User: What is the target?

Advisor: It is an AraC/XylS-type helix-turn-helix domain protein from Spirochaetota. The site is a short loop and the helices around it.

User: Here are the starting sequences.

Target: MIVTSPIPYLCLVRLKKACSLLIQTSFPVTQISQLCGFNDSNFFCKLFRRKYSESPLRYRRKMVKQQSLKT

Antibody Fv: VH: QVQLVQSGAEVKKPGSSVKVSCKASGGSSNKPYVSWVRQAPGQGLEWMGGIVSFLGLTNYAQKFQGRVTITADESTSTAYMELSSLRSEDTAVYYCARESNEALKGSTAGSLLFVIWGQGTTVTVSS VL: QSALTQPASVSASPGQSITISCTGTSSDVGAYYGVSWYQQHPGKAPKLLIFDDSKRLSGVSHRFSGSKSGNTASLTISGLQAEDEADYYCASRASKGTGVFGTGTKVTVL

Backbone model:
Amino acid sequence: MIVTSPIPYLCLVRLKKACSLLIQTSFPVTQISQLCGFNDSNFFCKLFRRKYSESPLRYRRKMVKQQSLKT
Amino acid sequence: QVQLVQSGAEVKKPGSSVKVSCKASGGSSNKPYVSWVRQAPGQGLEWMGGIVSFLGLTNYAQKFQGRVTITADESTSTAYMELSSLRSEDTAVYYCARESNEALKGSTAGSLLFVIWGQGTTVTVSS
Amino acid sequence: QSALTQPASVSASPGQSITISCTGTSSDVGAYYGVSWYQQHPGKAPKLLIFDDSKRLSGVSHRFSGSKSGNTASLTISGLQAEDEADYYCASRASKGTGVFGTGTKVTVL
């Protein structure tokens, strides 16, 4: 892995799909990683943290909380 | 105040198919994961499968793989479950169910969070 | 296979406490994901009571409590009341995320 290279476009698309699933479903993180096309959930979590600066589970809690406050 | 309203009861012959609808109404919540659960007379609940509507992503119980097709139409807020090659043991009440934002907010363990249920659709398979 | 096993029936008098067990396999259900509990009165759709083993859904009586140890989850109903007479199901996910319901327990209030 090249440390300074940008995240590939395909991975960015997969990460956006993961964000939707994290916010809108109760699917476990491991299932979300598989549904989004990642072969390794540990790699998924690392890439997710690189893009969004937090774990998938923490992102879910934050975003679901924010969504319910808007109502 | 989201409500799930299902299509009416059906009587089917063995070998045919049935398609049950589940329309969401009465609220602004559009949580996209819809599951289908059935219950044969005097029997327990049985999860059949579900769909993430806006992605078209489905997941099926192995028992129903190859016989069940779950679809969704976002324009009408309606999910469908079609079961083919019907047998007498498919006689059951079929429910659709969705998660709620309240339960999702509190859950960290990947639980099944079926808070909102349709009224059920009775499907009878008889000769 | 992968079914969550519950006792077929449990009964007690009003005011007593009951506990319903729910046992799965360590390689499949109950070991990977949280257990939920559903109540179902005759002719009605199920109602979610407990999720994540022990968390009550808002509006559910504190008489209902849940726990899990190993592959066995438990639902306890304290101060049993006539309206608690219903069928109860545990539920969880298999390791691949597919849903599984327990075999169900009929609770009878004597």
């Amino acid at each position: 892995m090249i440390v300074t290279s940008p995240i590939p476009y395909l991975c960015l698309v997969r990460l956006k799909k993961a964000c939707s699933l994290l916010i809108q479903t109760s699917f476990p993180v491991t299932q979300i990683s598989q549904l989004c096309g990642f072969n390794d959930s540990n790699f998924f979590c690392k890439l997710f943290r690189r893009k969004y600066s937090e774990s998938p589970l923490r992102y879910r809690r934050k975003m679901v909380k924010q969504q319910s406050l808007k109502t | 105040q989201v409500q799930l309203v299902q299509s009416g009861a059906e009587v089917k012959k063995p070998g045919s198919s049935v398609k049950v609808s589940c329309k969401a109404s009465g609220g602004s919540s559009n949580k996209p994961y819809v599951s289908w659960v059935r219950q044969a007379p005097g029997q327990g609940l049985e999860w059949m499968g579900g769909i993430v509507s806006f992605l078209g992503l489905t997941n099926y119980a192995q028992k129903f793989q190859g016989r069940v097709t779950i679809t969704a139409d976002e324009s009408t807020s309606t999910a469908y479950m079609e079961l083919s090659s019907l047998r007498s043991e498919d006689t059951a009440v079929y429910y659709c169910a969705r998660e709620s934002n309240e339960a999702l907010k509190g859950s960290t363990a990947g639980s099944l969070l079926f808070v909102i249920w349709g009224q059920g659709t009775t499907v009878t398979v008889s000769s | 296979q992968s079914a969550l096993t519950q006792p077929a029936s449990v009964s007690a008098s009003p005011g007593q406490s009951i506990t319903i067990s729910c046992t799965g396999t360590s390689s499949d259900v109950g070991a990977y994901y949280g257990v939920s509990w559903y109540q179902q009165h005759p002719g009605k759709a199920p109602k979610l009571l407990i999720f994540d083993d022990s968390k009550r859904l808002s509006g559910v009586s504190h008489r209902f409590s849940g726990s899990k140890s190993g592959n066995t989850a438990s639902l306890t109903i304290s101060g049993l009341q006539a309206e608690d007479e219903a069928d109860y199901y545990c539920a969880s996910r298999a390791s691949k995320g597919t849903g599984v319901f327990g075999t169900g327990t009929k609770v009878t209030v004597l």

How should I read your answers?

Advisor: Structures and binding effects alike are computed predictions, not measurements. Numbering is sequential along each chain. Antibody residues carry HC or LC, for heavy or light chain, and the rest are the target's. Each mutant builds on, and is compared with, the best design so far.

User: What does HC S107T/LC G97A do?

Advisor: HC Ser107 has no stable contact, and LC Gly97 grazes Gln31. The pair is computed to be favorable and is kept. LC Ala97 packs against Phe27 and hydrogen-bonds to Gln31 through its backbone, while HC Thr107 brushes Ser26, Leu57, Arg60 and Arg61. HC Tyr33 gains a backbone hydrogen bond with Gln24. Either added methyl group may improve the fit.

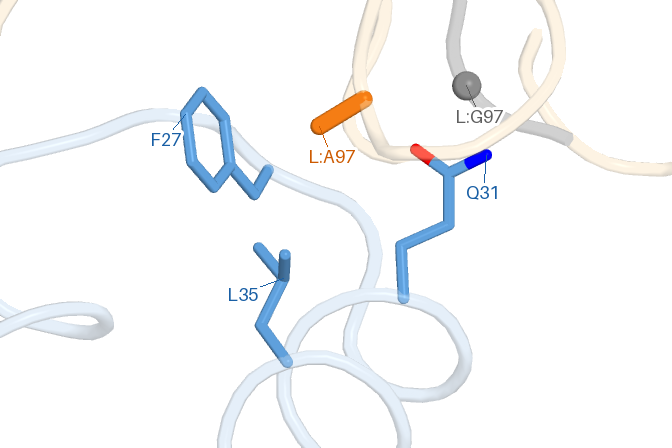
LC G97A near Phe27, Gln31 and Leu35, with the old side chain gray, the new one orange and target residues blue. The close-ups each come from a single predicted structure, whose polar contacts are dashed; some don't hold up in repeat predictions, and the text doesn't count them.

User: And HC L55N/LC R93K?

Advisor: HC Leu55 rests against Ser20 and Leu21. LC Arg93 hydrogen-bonds to Ser26 and lies against Phe27 and Pro28. The calculation strongly disfavors this mutant, and no reliable binding geometry emerges. Losing either the hydrophobic leucine or arginine's flat guanidinium group could be responsible.

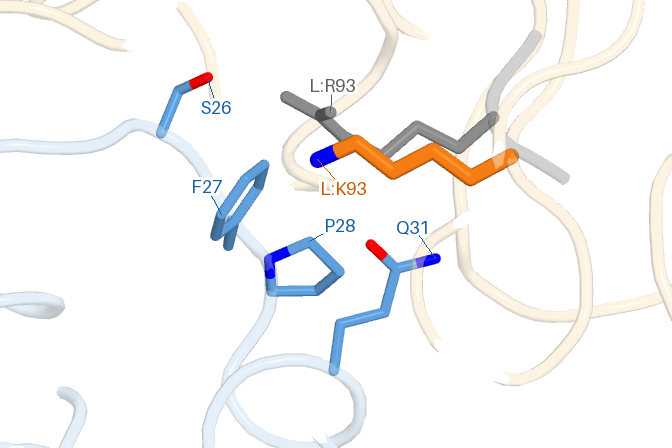
LC R93K near Ser26, Phe27, Pro28 and Gln31.

User: What about HC G110P?

Advisor: HC Gly110 skims Ser26, Phe27 and Pro28. Proline is computed to be unfavorable. It brushes only Ser26 and Pro28, and HC Tyr33 loses its bond with Gln24. This part of CDR-H3 may need glycine's small size or backbone freedom.

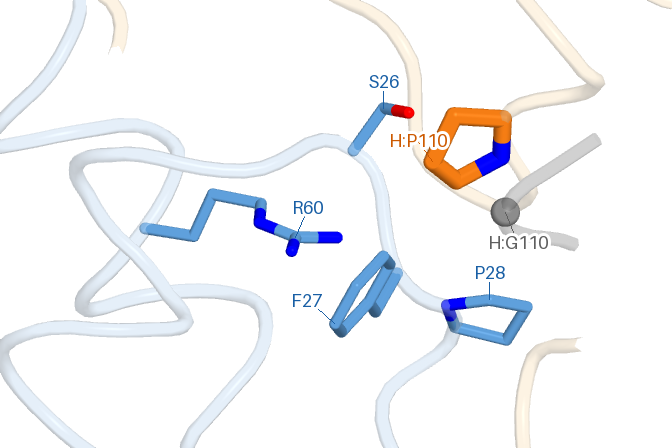
HC G110P near Ser26, Phe27, Pro28 and Arg60.

User: How does HC E99Q/G110F/LC R93F fare?

Advisor: HC Glu99 packs on Thr25 and Ser26 and hydrogen-bonds to Ser26's backbone and side chain. HC Gly110 and LC Arg93 also face the Ser26 loop. The combination is computed to be highly unfavorable, with no dependable model of the complex. It may weaken the bonds to Ser26 or crowd the loop.

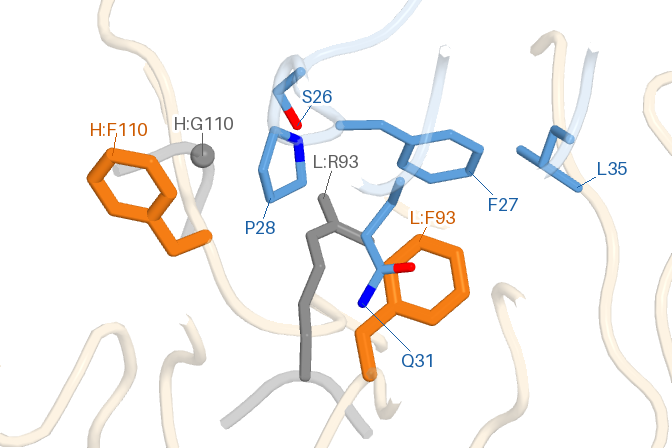
LC R93F and HC G110F near Ser26, Phe27 and Pro28.

User: And LC R93Y?

Advisor: This replaces the arginine that bonds to Ser26 and covers Phe27 and Pro28. Tyrosine is favored by the calculation and carries forward. It preserves those contacts and adds packing on Ser26. It probably suits the spot by pairing a flat ring with a hydrogen-bonding hydroxyl.

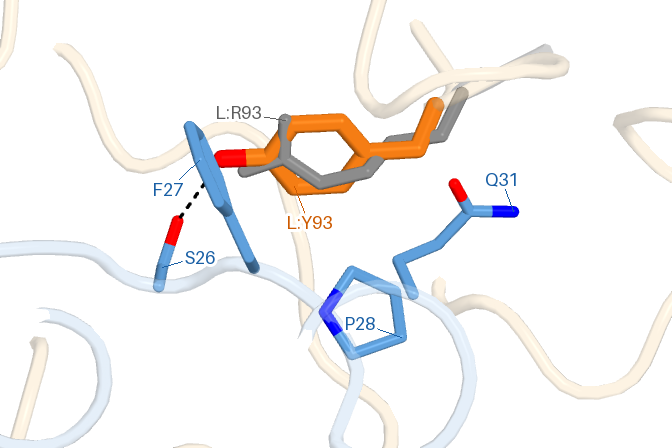
LC R93Y near Ser26, Phe27, Pro28 and Gln31.

User: What happens with HC N59W/S111Y/LC A97W?

Advisor: HC Asn59 grazes Phe27, HC Ser111 bonds to Ser26 through its backbone, and LC Ala97 contacts Phe27 and Gln31. These mutations are heavily disfavored by the calculation, which cannot place the antibody confidently. Three large rings may exceed the available room.

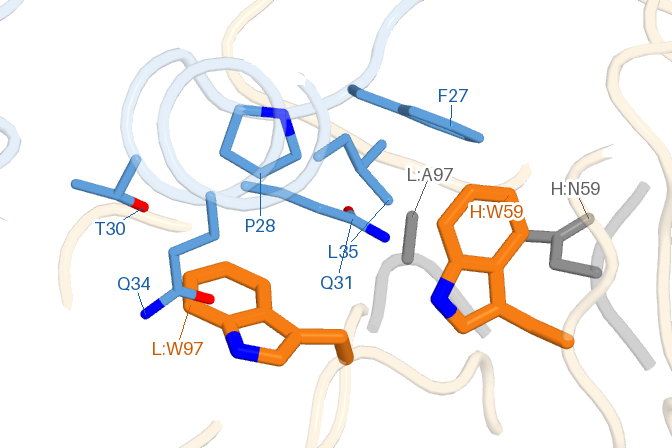
LC A97W and HC N59W near Phe27, Gln31 and Leu35.

User: What about HC Y33W/V52P?

Advisor: HC Tyr33 has its backbone bond with Gln24 and packs on Thr25 and Phe27. HC Val52 touches Leu21, Gln24 and Phe27. The pair is computed to be very unfavorable. Tryptophan packs and bonds only with Gln24, and proline packs on Thr25. Both leave Phe27, and HC Glu99 loses its bonds to Ser26, suggesting a disrupted interface core.

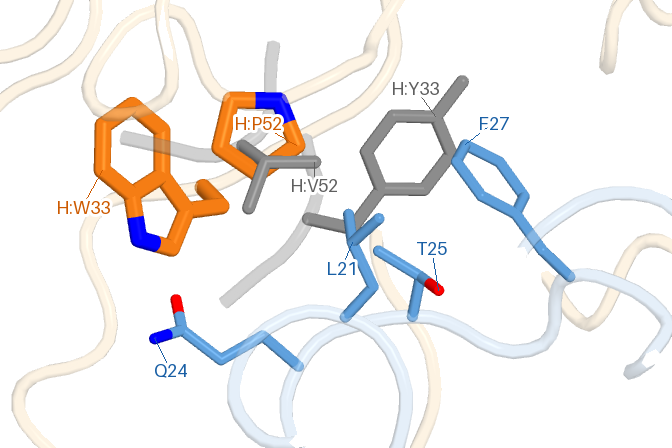
HC Y33W/V52P near Leu21, Gln24, Thr25 and Phe27.

User: And HC L113Q/LC Y33W?

Advisor: HC Leu113 lies against Ser26. LC Tyr33 packs on Pro28 and Gln31 and hydrogen-bonds to Gln31. The computed effect is roughly neutral, so neither mutation is kept. Both new residues retain the packing, but the Gln31 bond goes. New packing by HC Phe54 on Ser20 and Gln24 may offset the losses.

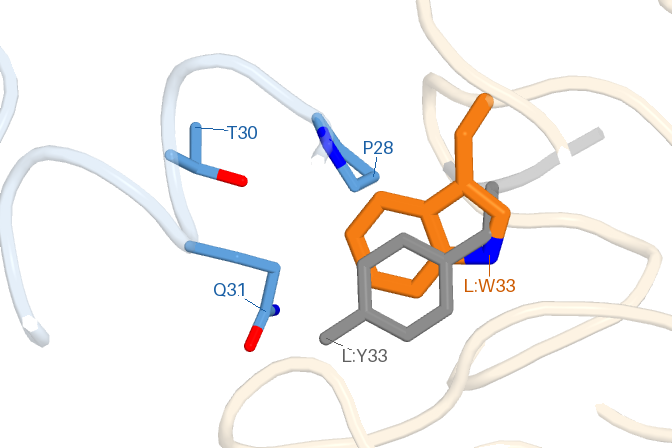
LC Y33W near Pro28, Thr30 and Gln31.

User: What does HC L104I/K105Y do?

Advisor: HC Leu104 touches Ser26, Arg60 and Val64, and HC Lys105 touches Val64 and Lys65. The calculation favors the mutant, making it the best design so far. Isoleucine packs on Thr25, Arg60 and Val64, and tyrosine on Arg61 and Lys65. Removing a positive charge beside this basic helix plausibly helps, though isoleucine's shape could also contribute.

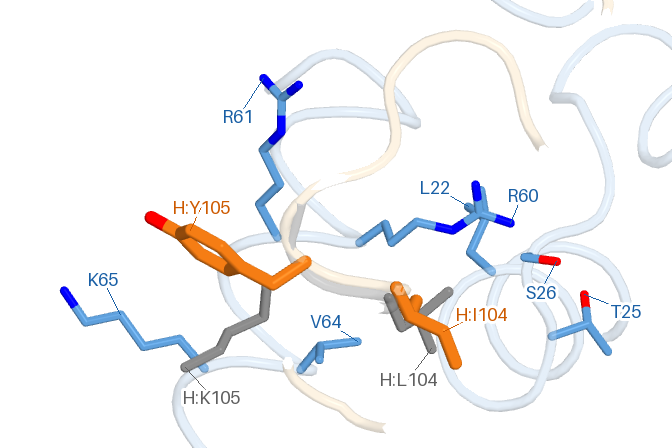
HC L104I/K105Y near Thr25, Arg60, Arg61, Val64 and Lys65.

User: How about HC N30H/K31Y?

Advisor: HC Asn30 makes no lasting contact, and HC Lys31 hydrogen-bonds to Gln67. The calculation shows essentially no change, and the pair is set aside. Histidine packs on Gln67 while tyrosine only grazes Gln24, apparently trading one peripheral contact for another.

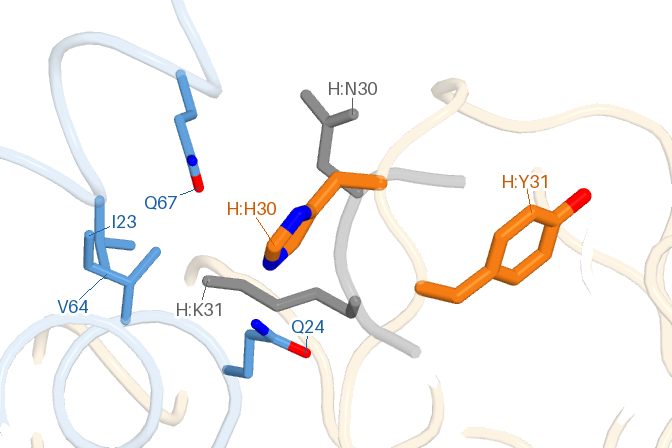
HC N30H/K31Y near Ile23, Gln24 and Gln67.

User: And HC V52Q?

Advisor: HC Val52 currently packs on Leu21. Glutamine is disfavored by the calculation. It packs and hydrogen-bonds with Gln24, but both it and HC Leu57 lose Leu21. The new bond probably cannot repay the lost hydrophobic contact.

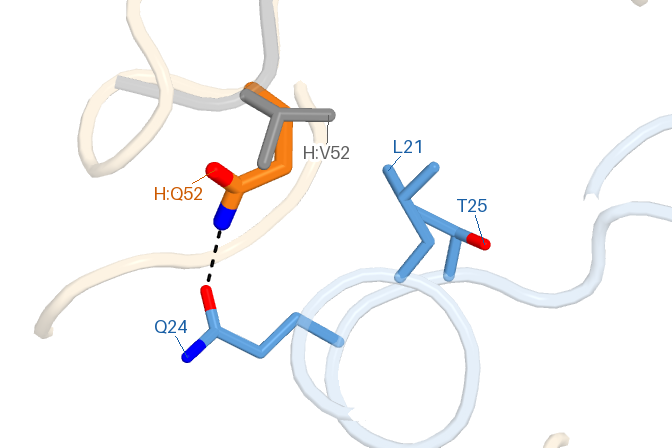
HC V52Q near Leu21, Gln24 and Thr25.

User: What about HC G110W/L113N/LC Y33L?

Advisor: HC Gly110 skims Ser26 and Pro28, HC Leu113 packs on Ser26, and LC Tyr33 holds Pro28 and Gln31. This set is computed to be strongly unfavorable, and the binding geometry is unresolved. Tryptophan may crowd the loop, but the two smaller replacements could also cost contacts.

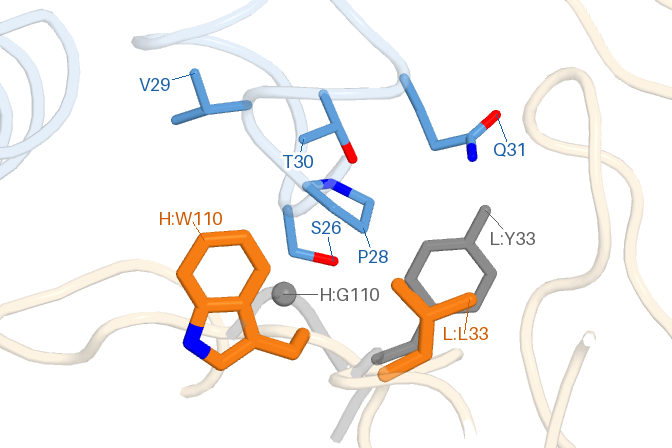
HC G110W and LC Y33L near Ser26, Pro28 and Gln31.

User: How does HC F54S/N101P/Y105M fare?

Advisor: HC Phe54 grazes Gln24, HC Asn101 packs on Val64, and HC Tyr105 on Arg61 and Lys65. The trio is computed to be favorable and is adopted. Serine hydrogen-bonds to Gln24, proline brushes Val64 and Ser68, and methionine packs on Val64 and Lys65. The new bond, a stiffer CDR-H3 or methionine's flexible fit could each help.

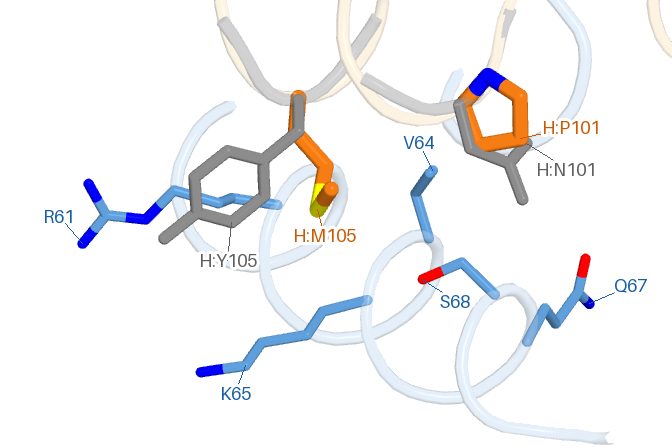
HC N101P/Y105M near Val64, Lys65 and Ser68.

User: And HC I104L/L113N?

Advisor: HC Ile104 packs on Thr25 and Arg60, and HC Leu113 on Ser26. The calculation disfavors the pair. HC Leu104 contacts Thr25, Ser26 and Val64 but leaves Arg60, and asparagine scarcely reaches Ser26. Either loss might matter. Glutamine at HC 113 retains its packing, so reach may count more there than hydrophobicity.

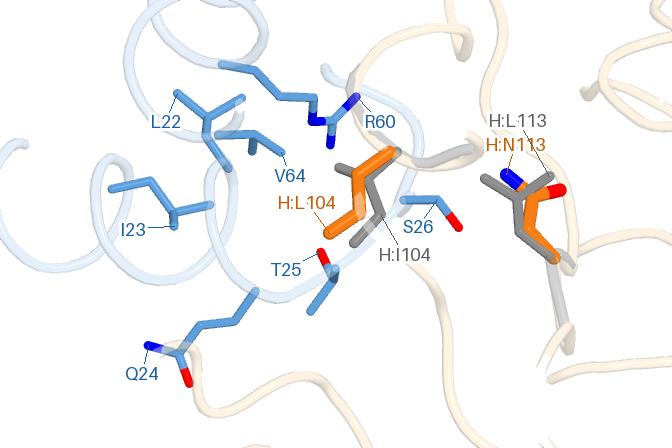
HC I104L/L113N near Thr25, Ser26, Arg60 and Val64.

User: What does HC Y33F/G110T do?

Advisor: HC Tyr33 bonds with Gln24 and packs on Thr25 and Phe27, while HC Gly110 skims Ser26 through Pro28. The computed effect is sharply unfavorable. Phenylalanine keeps the packing but loses the backbone bond, and threonine presses on Pro28. Threonine may displace CDR-H3, though the contacts do not readily explain so large a drop.

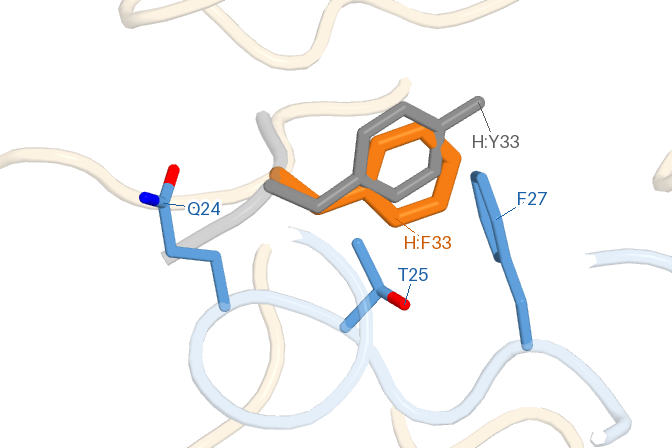
HC Y33F near Gln24, Thr25 and Phe27.

User: What about HC N59F/G110R/LC Y93L?

Advisor: HC Asn59 grazes Phe27, HC Gly110 skims the loop, and LC Tyr93 bonds to Ser26 and covers Ser26 through Pro28. This mutant is strongly disfavored by the calculation. Phenylalanine packs on Phe27 and Leu35, arginine on Pro28, and leucine only on Phe27. LC 93 and HC Ser111 lose their bonds to Ser26, and LC Tyr33 loses its bond to Gln31, which likely outweighs the added packing.

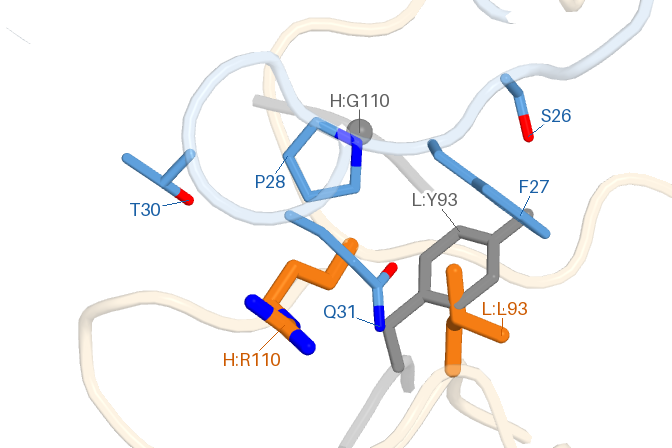
HC G110R and LC Y93L near Ser26, Phe27, Pro28 and Gln31.

User: Which design comes out best overall?

Advisor: The one carrying HC F54S/N101P/L104I/K105M/S107T and LC R93Y/G97A. It is predicted to bind far better than the start, with a confidently modeled interface.

Its sequences: VH: QVQLVQSGAEVKKPGSSVKVSCKASGGSSNKPYVSWVRQAPGQGLEWMGGIVSSLGLTNYAQKFQGRVTITADESTSTAYMELSSLRSEDTAVYYCARESPEAIMGTTAGSLLFVIWGQGTTVTVSS VL: QSALTQPASVSASPGQSITISCTGTSSDVGAYYGVSWYQQHPGKAPKLLIFDDSKRLSGVSHRFSGSKSGNTASLTISGLQAEDEADYYCASYASKATGVFGTGTKVTVL

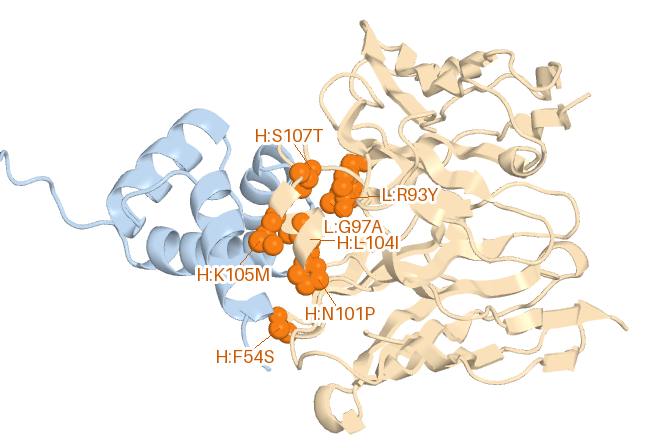
The whole final complex, with the target pale blue, the binder pale orange and side chains that differ from the start as orange spheres.

User: What does this target want from a binder?

Advisor: The predictions favor a close fit around Ser26, Phe27 and Pro28. Ser26 takes hydrogen bonds from HC Glu99, the HC Ser111 backbone and LC Tyr93, whose ring covers all three residues. HC Tyr33 and small LC Ala97 pack on Phe27. Polar partners flank this core: HC Ser54 and the HC Tyr33 backbone for Gln24, and LC Tyr33 and the CDR-L3 backbone for Gln31.

Hydrophobic side chains suit the helices, with HC Val52 and HC Leu55 on Leu21, HC Ile104 on Arg60, and HC Met105 on Val64 and Lys65.

The predictions argue against trading Leu21 packing for a polar contact, breaking the Ser26 bonds, or adding several bulky rings around the loop. They also favor keeping HC Gly110: every mutant replacing it is disfavored, although only proline is tested alone.